# Mutating a nanobody against a TipAS antibiotic-recognition domain-containing protein

The target is a TipAS antibiotic-recognition domain-containing protein from Lachnospiraceae.

Target sequence: MKNGKKHYIKTVSSEEMQKGYAKVVEWYGGKEQFLSVANNPISKEAAESYNQQFDNLLYKLAAKKVCSPDSSEVRELVSEYGFLMKQLSQIKKEHGLMVAQAQYYRNEKIKPMIDEKYGNGTAEFFAQAFEAFYKDK

Starting nanobody, numbered sequentially along the chain: QVQLQESGGGLVQPGGSLRLSCAASGTYYFIPAMGWYRQAPGKERELVASIIGDDDTVYAESVEGRFTISRDNVKNTLYLQMNSLKPEDTAMYYCRDIFFSSWGQGTQVTVSS

Modelled complex:
Amino acid sequence: MKNGKKHYIKTVSSEEMQKGYAKVVEWYGGKEQFLSVANNPISKEAAESYNQQFDNLLYKLAAKKVCSPDSSEVRELVSEYGFLMKQLSQIKKEHGLMVAQAQYYRNEKIKPMIDEKYGNGTAEFFAQAFEAFYKDK
Amino acid sequence: QVQLQESGGGLVQPGGSLRLSCAASGTYYFIPAMGWYRQAPGKERELVASIIGDDDTVYAESVEGRFTISRDNVKNTLYLQMNSLKPEDTAMYYCRDIFFSSWGQGTQVTVSS
Repeated sequence: MKNGKKHYIKTVSSEEMQKGYAKVVEWYGGKEQFLSVANNPISKEAAESYNQQFDNLLYKLAAKKVCSPDSSEVRELVSEYGFLMKQLSQIKKEHGLMVAQAQYYRNEKIKPMIDEKYGNGTAEFFAQAFEAFYKDK
Repeated sequence: QVQLQESGGGLVQPGGSLRLSCAASGTYYFIPAMGWYRQAPGKERELVASIIGDDDTVYAESVEGRFTISRDNVKNTLYLQMNSLKPEDTAMYYCRDIFFSSWGQGTQVTVSS
């Protein structure tokens, strides 16, 4: 008989995490933080709310395509996106993840899907906006 | 809004192979981490394999060397190649975005002689 919340998901041991270590350290700050996230997913209702918020932010960002991807208006929207992603993912530092987001939007198979939903040229604009905000220099 | 659809399960003899697929839809952003879980009758679900980013993988000890997780970020599809299958691998297999609590229907893998 079980008490508490662990009856569906087993904890991955730190030894099993030896491979894949770079992303775990970069994004989560360590194995313990990653395992905490993996064992405590957000609710379905919270996930739906996050998805709506991301979609709204992406539409707002797409509407700013005529602006420089480094403009203050664009940077504010990208900052909101990063904060929301950090909350969802419970990552310690989000900039590596957001650089991965920029690379995702430059994938030749992904760009048409994004542009179909958010407008022509939008995927490249997203990539530029995320890179401009999260570059270390 | 992310939806995951597992497929590729079936009945195989010990020593056989199967390749599971998990199609993700509704993903207008990069999913940072995905995983395969399994649940045998009367047992808890357990993490079998995870992939972080494109290529950083972690396996449960019981499947290491026999199973390979991979993903195609263009199709948002997660794969589990299962080789050298054993009766103890019999279970319902589920894929998941690590961050979300929802589960799909899963795909049944049955290994019996």

All structures and changes in binding described here are computational predictions, and none has been checked by experiment.

## The CDR loops and the target helices

The first candidate carries Val58Ser/Ile98Gln. In the starting binder, Val58 of CDR2 only grazes target Met17, while Ile98 of CDR3 rests on target Ala38. With this pair, the binder is predicted to end up binding about as well as before. Ser58 lies loosely beside target residues Met17 to Gly20, and Gln98 skims target Val37 and Ala38. Neither polar side chain finds a firm partner, which may explain the lack of gain. The starting sequence remains the working design.

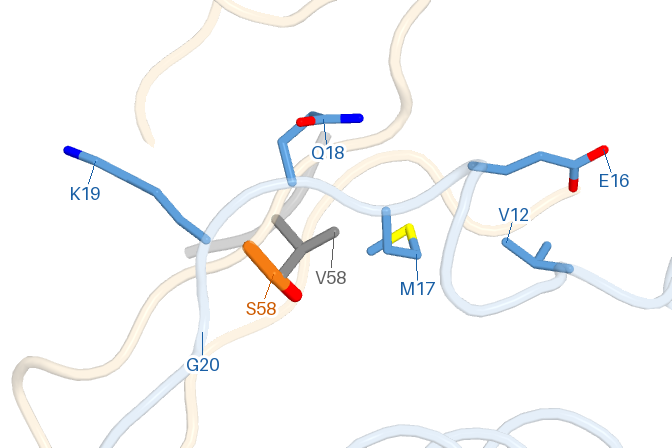
Val58Ser near target Met17 to Gly20, with the old side chain in gray, the new one in orange and target residues in blue. Each close-up shows one of several predicted models, with close polar atoms joined by dashes; only those that persist from model to model count as bonds in the text.

Pro32Phe/Asp56Tyr/Ser101Gly alters all three loops. Binder Pro32 touches target Leu97, Asp56 meets target Gly20 and Lys23, and Ser101 hydrogen-bonds to the target backbone at Ile42 and Lys44. Once these mutations are in the sequence, predicted affinity is essentially unchanged. In a shifted pose, Phe32 adds target Trp27 and Tyr56 adds target Lys19, but Gly101 keeps no stable contact. New packing may offset lost hydrogen bonds, and the mutations are not retained.

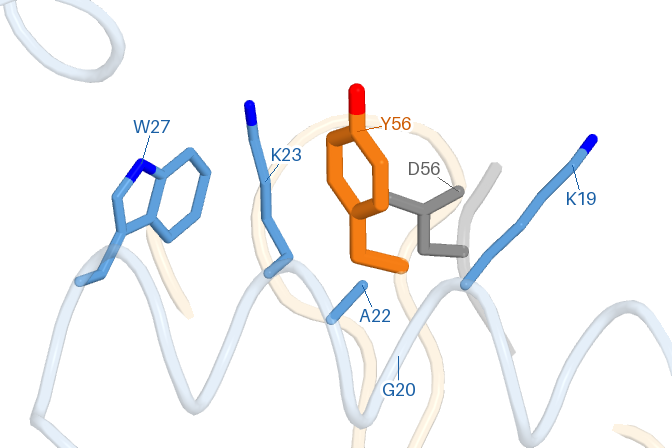
Asp56Tyr beside target Lys19, Gly20 and Lys23.

Phe30Ser/Ile52Ala/Phe100Arg replaces three hydrophobic binder residues. Phe30 lies against target Ala100, Gln101 and Tyr104, Ile52 against target Val24, Trp27 and Phe34, and Phe100 against target Ala47 and Leu88. This candidate has higher computed affinity than the working design and takes its place. The binder resettles, with Ser30 adding a side-chain hydrogen bond to target Gln101 and Ala52 retaining only target Trp27. Arg100 hydrogen-bonds to target Asn51 and Tyr81 while lying along Phe54 and Leu88. Its aliphatic stem and polar tip plausibly suit this mixed surface, although the gain cannot be assigned to one mutation.

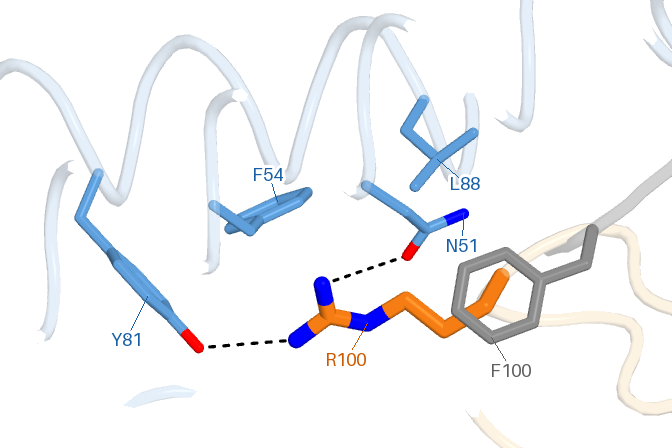
Phe100Arg among target Asn51, Phe54, Tyr81 and Leu88, with the old binder laid onto the new pose.

## Polar and aromatic positions in the loops

Asp56Leu changes a CDR2 residue that now sits against target Gly20, Tyr21 and Lys23 and hydrogen-bonds to the backbone from Ala22 to Val24. Should this mutation be made, recognition of the target is expected to deteriorate sharply. The pose moves, and Leu56 lands on target Phe34. A leucine side chain cannot accept hydrogen bonds, so a polar anchor is probably lost. The tyrosine tolerated earlier also has a polar group, though it appears in a different background. Asp56 stays.

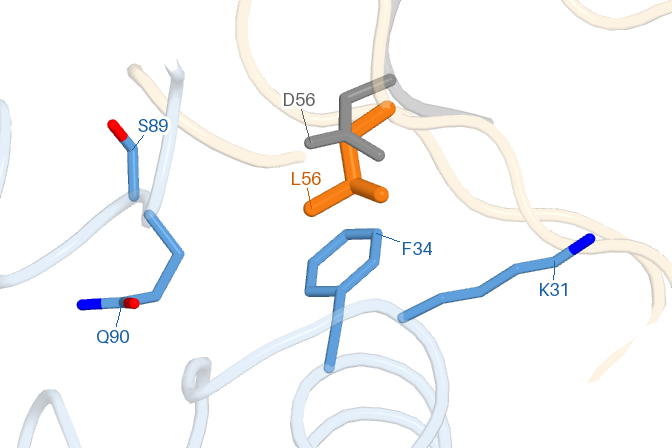
Asp56Leu with target Lys31, Phe34, Ser89 and Gln90, the old binder superposed on the new pose.

Ser101Phe enlarges a CDR3 residue that leans on target Ile42. In this case the binder ends up with far weaker predicted binding, and serine is kept. Phe101 still touches target Ile42, but binder Ser30 loses a hydrogen bond to target Gln101 and binder Val58 leaves target Phe34. The local contacts do not explain the loss, though the ring may disturb the seating of other loops.

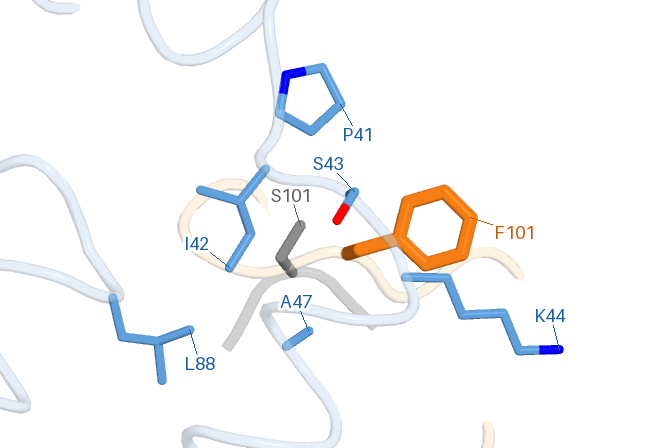
Ser101Phe beside target Pro41 to Lys44, Ala47 and Leu88.

In Tyr29Met/Asp56Ser/Phe99Trp, the binder exchanges Asp56, with its bonds to the target backbone, along with two aromatic residues. Tyr29 makes only glancing contacts around target Asn51 and Tyr104, whereas Phe99 sits against target Ser89 and Leu97. Once all three are introduced, modelled affinity is much lower, and the candidate is set aside. No reliable pose emerges, so contacts cannot identify the cause.

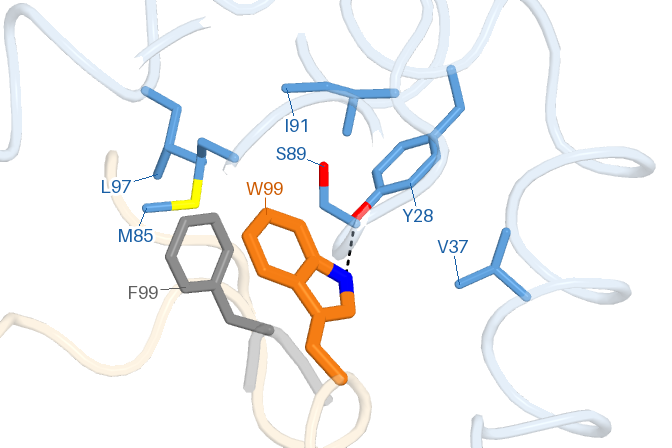
Phe99Trp with target Tyr28, Met85, Ser89, Ile91 and Leu97.

Ser30Val/Arg96Val/Arg100Phe replaces three hydrogen-bonding side chains of the binder. Ser30 bonds to target Gln101, Arg96 to the backbone of target Ala38, and Arg100 to target Asn51 and Tyr81. Predicted affinity falls far below that of the working design, which stands. In the altered pose, Val30 keeps its backbone bond to target Gln101, Val96 has no lasting partner, and Phe100 merely rests on target Ala47 and Asn51. Losing polar links at three sites is a likely cause.

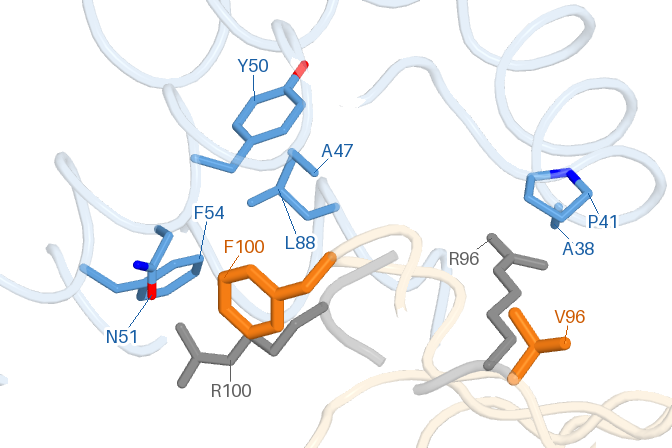
Arg100Phe and Arg96Val with target Ala38, Pro41, Ala47 and Asn51.

Tyr29Gly/Thr57Ile/Phe99Tyr changes the binder's loosely engaged Tyr29, its Thr57, which brushes target Gly20 and Tyr21, and its Phe99, which lies on target Ser89 and Leu97. Should these mutations be made, computed recognition deteriorates greatly, so none is kept. Again the binder cannot be placed with confidence. Both candidates with a larger aromatic residue at position 99 fare badly, which hints at limited room, but both also alter position 29 and CDR2.

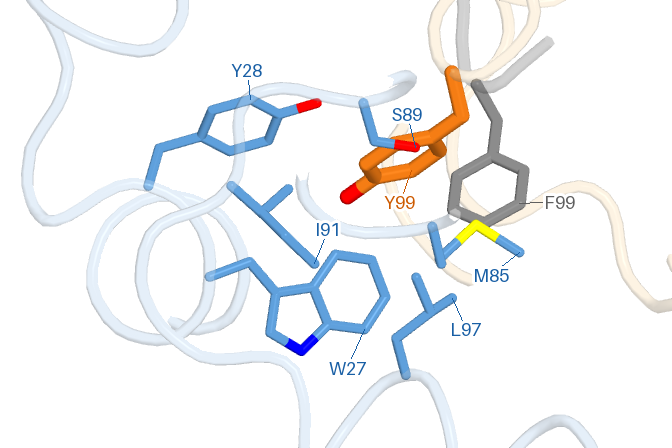
Phe99Tyr with target Trp27, Tyr28, Met85, Ser89 and Leu97.

## The surface around target Trp27, Phe34 and Ala38

Tyr29Ser/Ala33Val concerns two CDR1 residues, Tyr29 with its marginal contacts and Ala33 with no persistent ones. With this pair, the binder is predicted to end up binding better, and the candidate becomes the working design. The backbone of Ser29 hydrogen-bonds to target Tyr104, and Val33 reaches target Trp27 and Phe34, although two hydrogen bonds elsewhere disappear. Valine may fill a gap beside the aromatic rings while serine lets the loop settle, but their contributions are not separated.

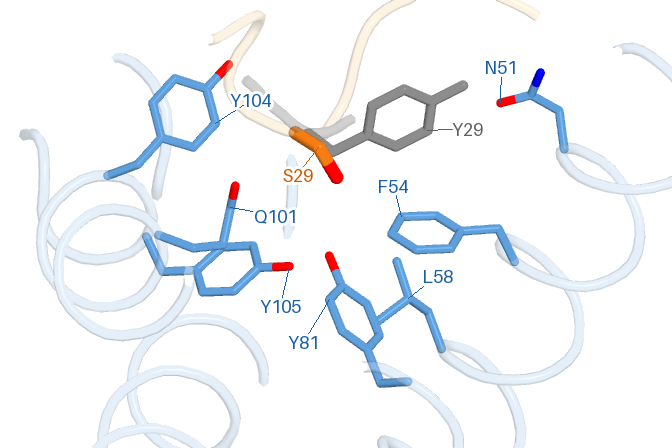
Tyr29Ser near target Asn51, Tyr81, Gln101, Tyr104 and Tyr105.

Phe99Met replaces a binder ring that now contacts target Met85, Ser89, Ile91 and Leu97. Once methionine is in the sequence, predicted affinity is higher, and the mutation is carried forward. Met99 keeps target Ser89 and Leu97 and trades the other two for target Trp27 and Tyr28, while binder Arg100 regains its bond to target Tyr81. A flexible hydrophobic chain probably follows this pocket more closely than a rigid ring does.

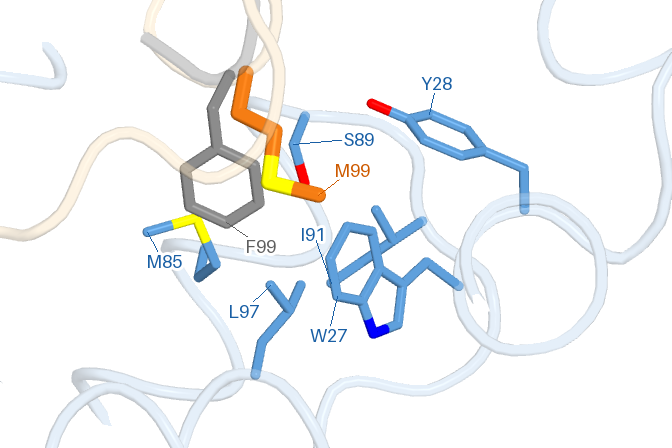
Phe99Met among target Trp27, Tyr28, Met85, Ser89, Ile91 and Leu97.

Ile98Met affects the neighboring binder residue, which rests on target Phe34. Relative to the working design, computed affinity is lower, and isoleucine remains. Met98 touches both Phe34 and Ala38 of the target, yet CDR1 loses backbone hydrogen bonds to target Gln101 and Tyr104. The longer side chain seems to gain local packing at the expense of another loop.

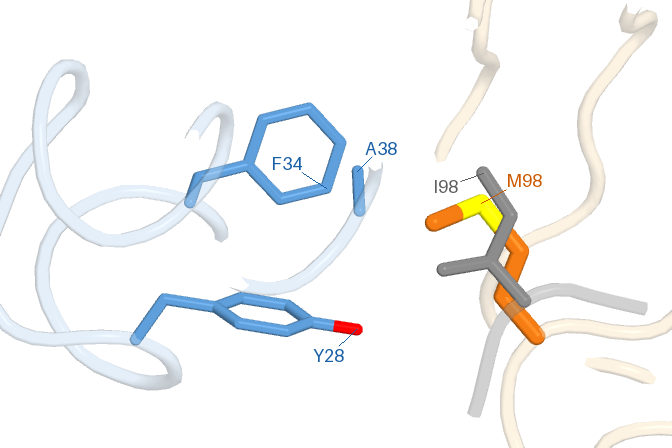
Ile98Met beside target Tyr28, Phe34 and Ala38.

Tyr59Ile/Arg96Met changes binder Tyr59, paired backbone to backbone with target Ile9, and binder Arg96, which bonds to target Ala38 and touches Pro41. Should both be made, recognition is predicted to deteriorate, and the pair is dropped. The pose shifts, Ile59 pairs with target Gln18 instead, and Met96 keeps only target Pro41. Like valine before it, methionine cannot reproduce the arginine's hydrogen bond, which may account for part of the loss.

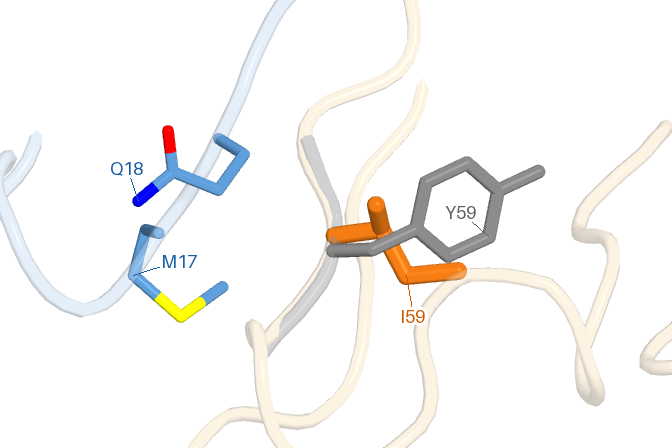
Tyr59Ile near target Met17 and Gln18, with the old binder overlaid on the new pose.

## The CDR1 contact patch and accompanying loop positions

Ser30Val now appears alone, at a binder residue that lies on target Tyr104 and bonds to target Gln101 through both backbone and side chain. Here the binder ends up binding far worse in the prediction, so Ser30 is retained. Val30 scarcely reaches either partner in the displaced pose, and binder Thr27 and Ser29 lose their backbone bonds to target Tyr104. The serine hydroxyl, absent from both Val30 candidates, probably helps hold CDR1 in place.

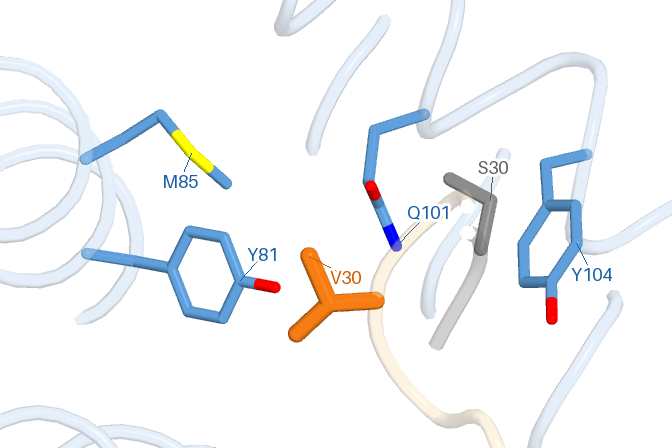
Ser30Val with target Tyr81, Met85, Gln101 and Tyr104.

Tyr28Pro/Met99Phe/Arg100Phe alters binder Tyr28, which covers target Met113, Ile114 and Lys117, together with Met99 in its pocket and Arg100, bonded to target Asn51 and Tyr81. Once these mutations are present, expected affinity is lower, and the working design is unchanged. Pro28 gives up target Lys117, Phe99 gives up target Trp27 and Tyr28, and Phe100 lacks the bond to target Tyr81. The result fits the earlier gains with Met99 and Arg100, though proline may also distort CDR1.

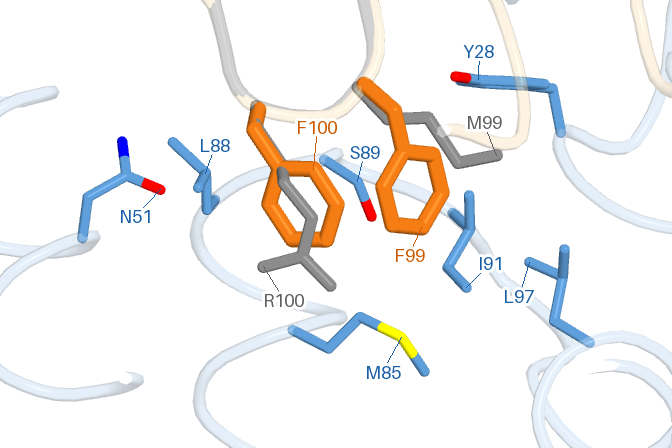
Met99Phe and Arg100Phe with target Asn51, Met85, Leu88, Ser89 and Leu97.

Ser29Thr/Ser50Asp replaces two binder serines, the first bonded through its backbone to target Tyr104 and the second touching target Phe34. This candidate has much lower predicted affinity than the working design and is not adopted. The binder slides, with Thr29 bonding to target Tyr105 and binder Tyr28 taking over target Tyr104, while Asp50 hardly meets target Phe34. Either a charge beside an aromatic face or added branching in CDR1 could be responsible.

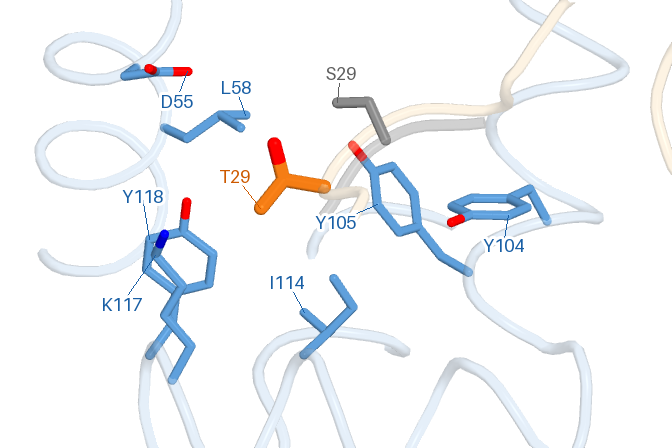
Ser29Thr near target Tyr104, Tyr105, Ile114, Lys117 and Tyr118.

Ser50Ala/Ser101Ile changes the binder serines that contact target Phe34 and Ile42, respectively. Should the pair be introduced, modelled recognition deteriorates steeply, and both serines stay. Ala50 preserves its contact and Ile101 adds target Ala47 and Leu88, but the pose moves and CDR1 loses contacts with target Tyr104 and Ile114. Given the result for Ser101Phe and the earlier tolerance of glycine, bulk at position 101 is the likelier cause.

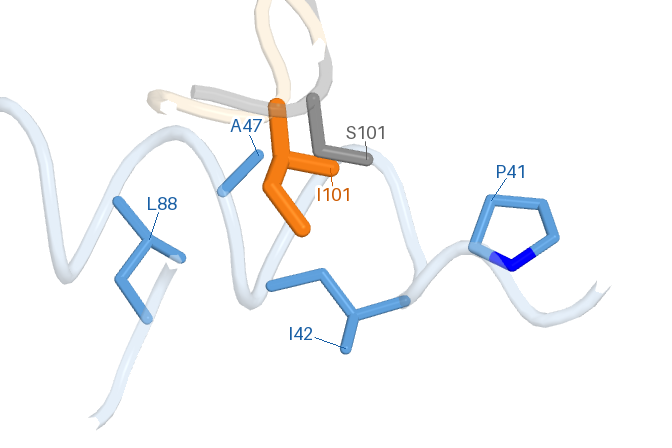
Ser101Ile among target Pro41, Ile42, Ala47 and Leu88.

## The interface as a whole

The best design overall carries Tyr29Ser/Phe30Ser/Ala33Val/Ile52Ala/Phe99Met/Phe100Arg. It is predicted to bind far better than the starting nanobody, and its interface is modelled with confidence.

Final sequence: QVQLQESGGGLVQPGGSLRLSCAASGTYSSIPVMGWYRQAPGKERELVASIAGDDDTVYAESVEGRFTISRDNVKNTLYLQMNSLKPEDTAMYYCRDIMRSSWGQGTQVTVSS

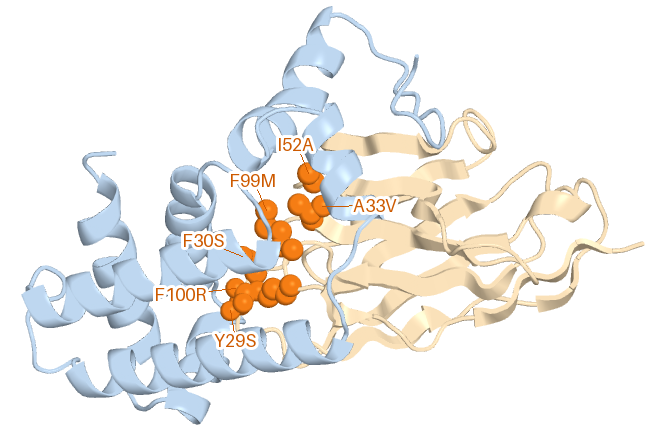
The final complex, with the target in pale blue, the binder in pale orange and side chains that differ from the start as orange spheres.

In CDR1, the predictions favor small polar residues at binder positions 29 and 30, where the loop hydrogen-bonds to target Gln101 and Tyr104. The evidence is most direct for Ser30. On either side, binder Tyr28 covers target Met113, Ile114 and Lys117, and the compact, hydrophobic Val33 meets target Trp27 and Phe34.

In CDR3, they favor isoleucine at 98, flexible methionine at 99 and a small residue at 101. Arginines at 96 and 100, which hydrogen-bond to target Ala38 and Tyr81 respectively, also appear preferred, although neither is varied alone. In CDR2, they favor Asp56 against the target backbone near Val24. Binder residues 57 to 59 and the nearby framework extend the interface along target Lys6 to Lys10, including a salt bridge from binder Glu46 to target Lys6.

The predictions disfavor hydrophobic replacements for the binder's Ser30 and Asp56, bulk at position 101 and, less certainly, larger rings at 99 or changes at Ser50. Extra local packing is a poor guide against this target, because several candidates that gain it lose hydrogen bonds in CDR1 and are predicted to bind more weakly.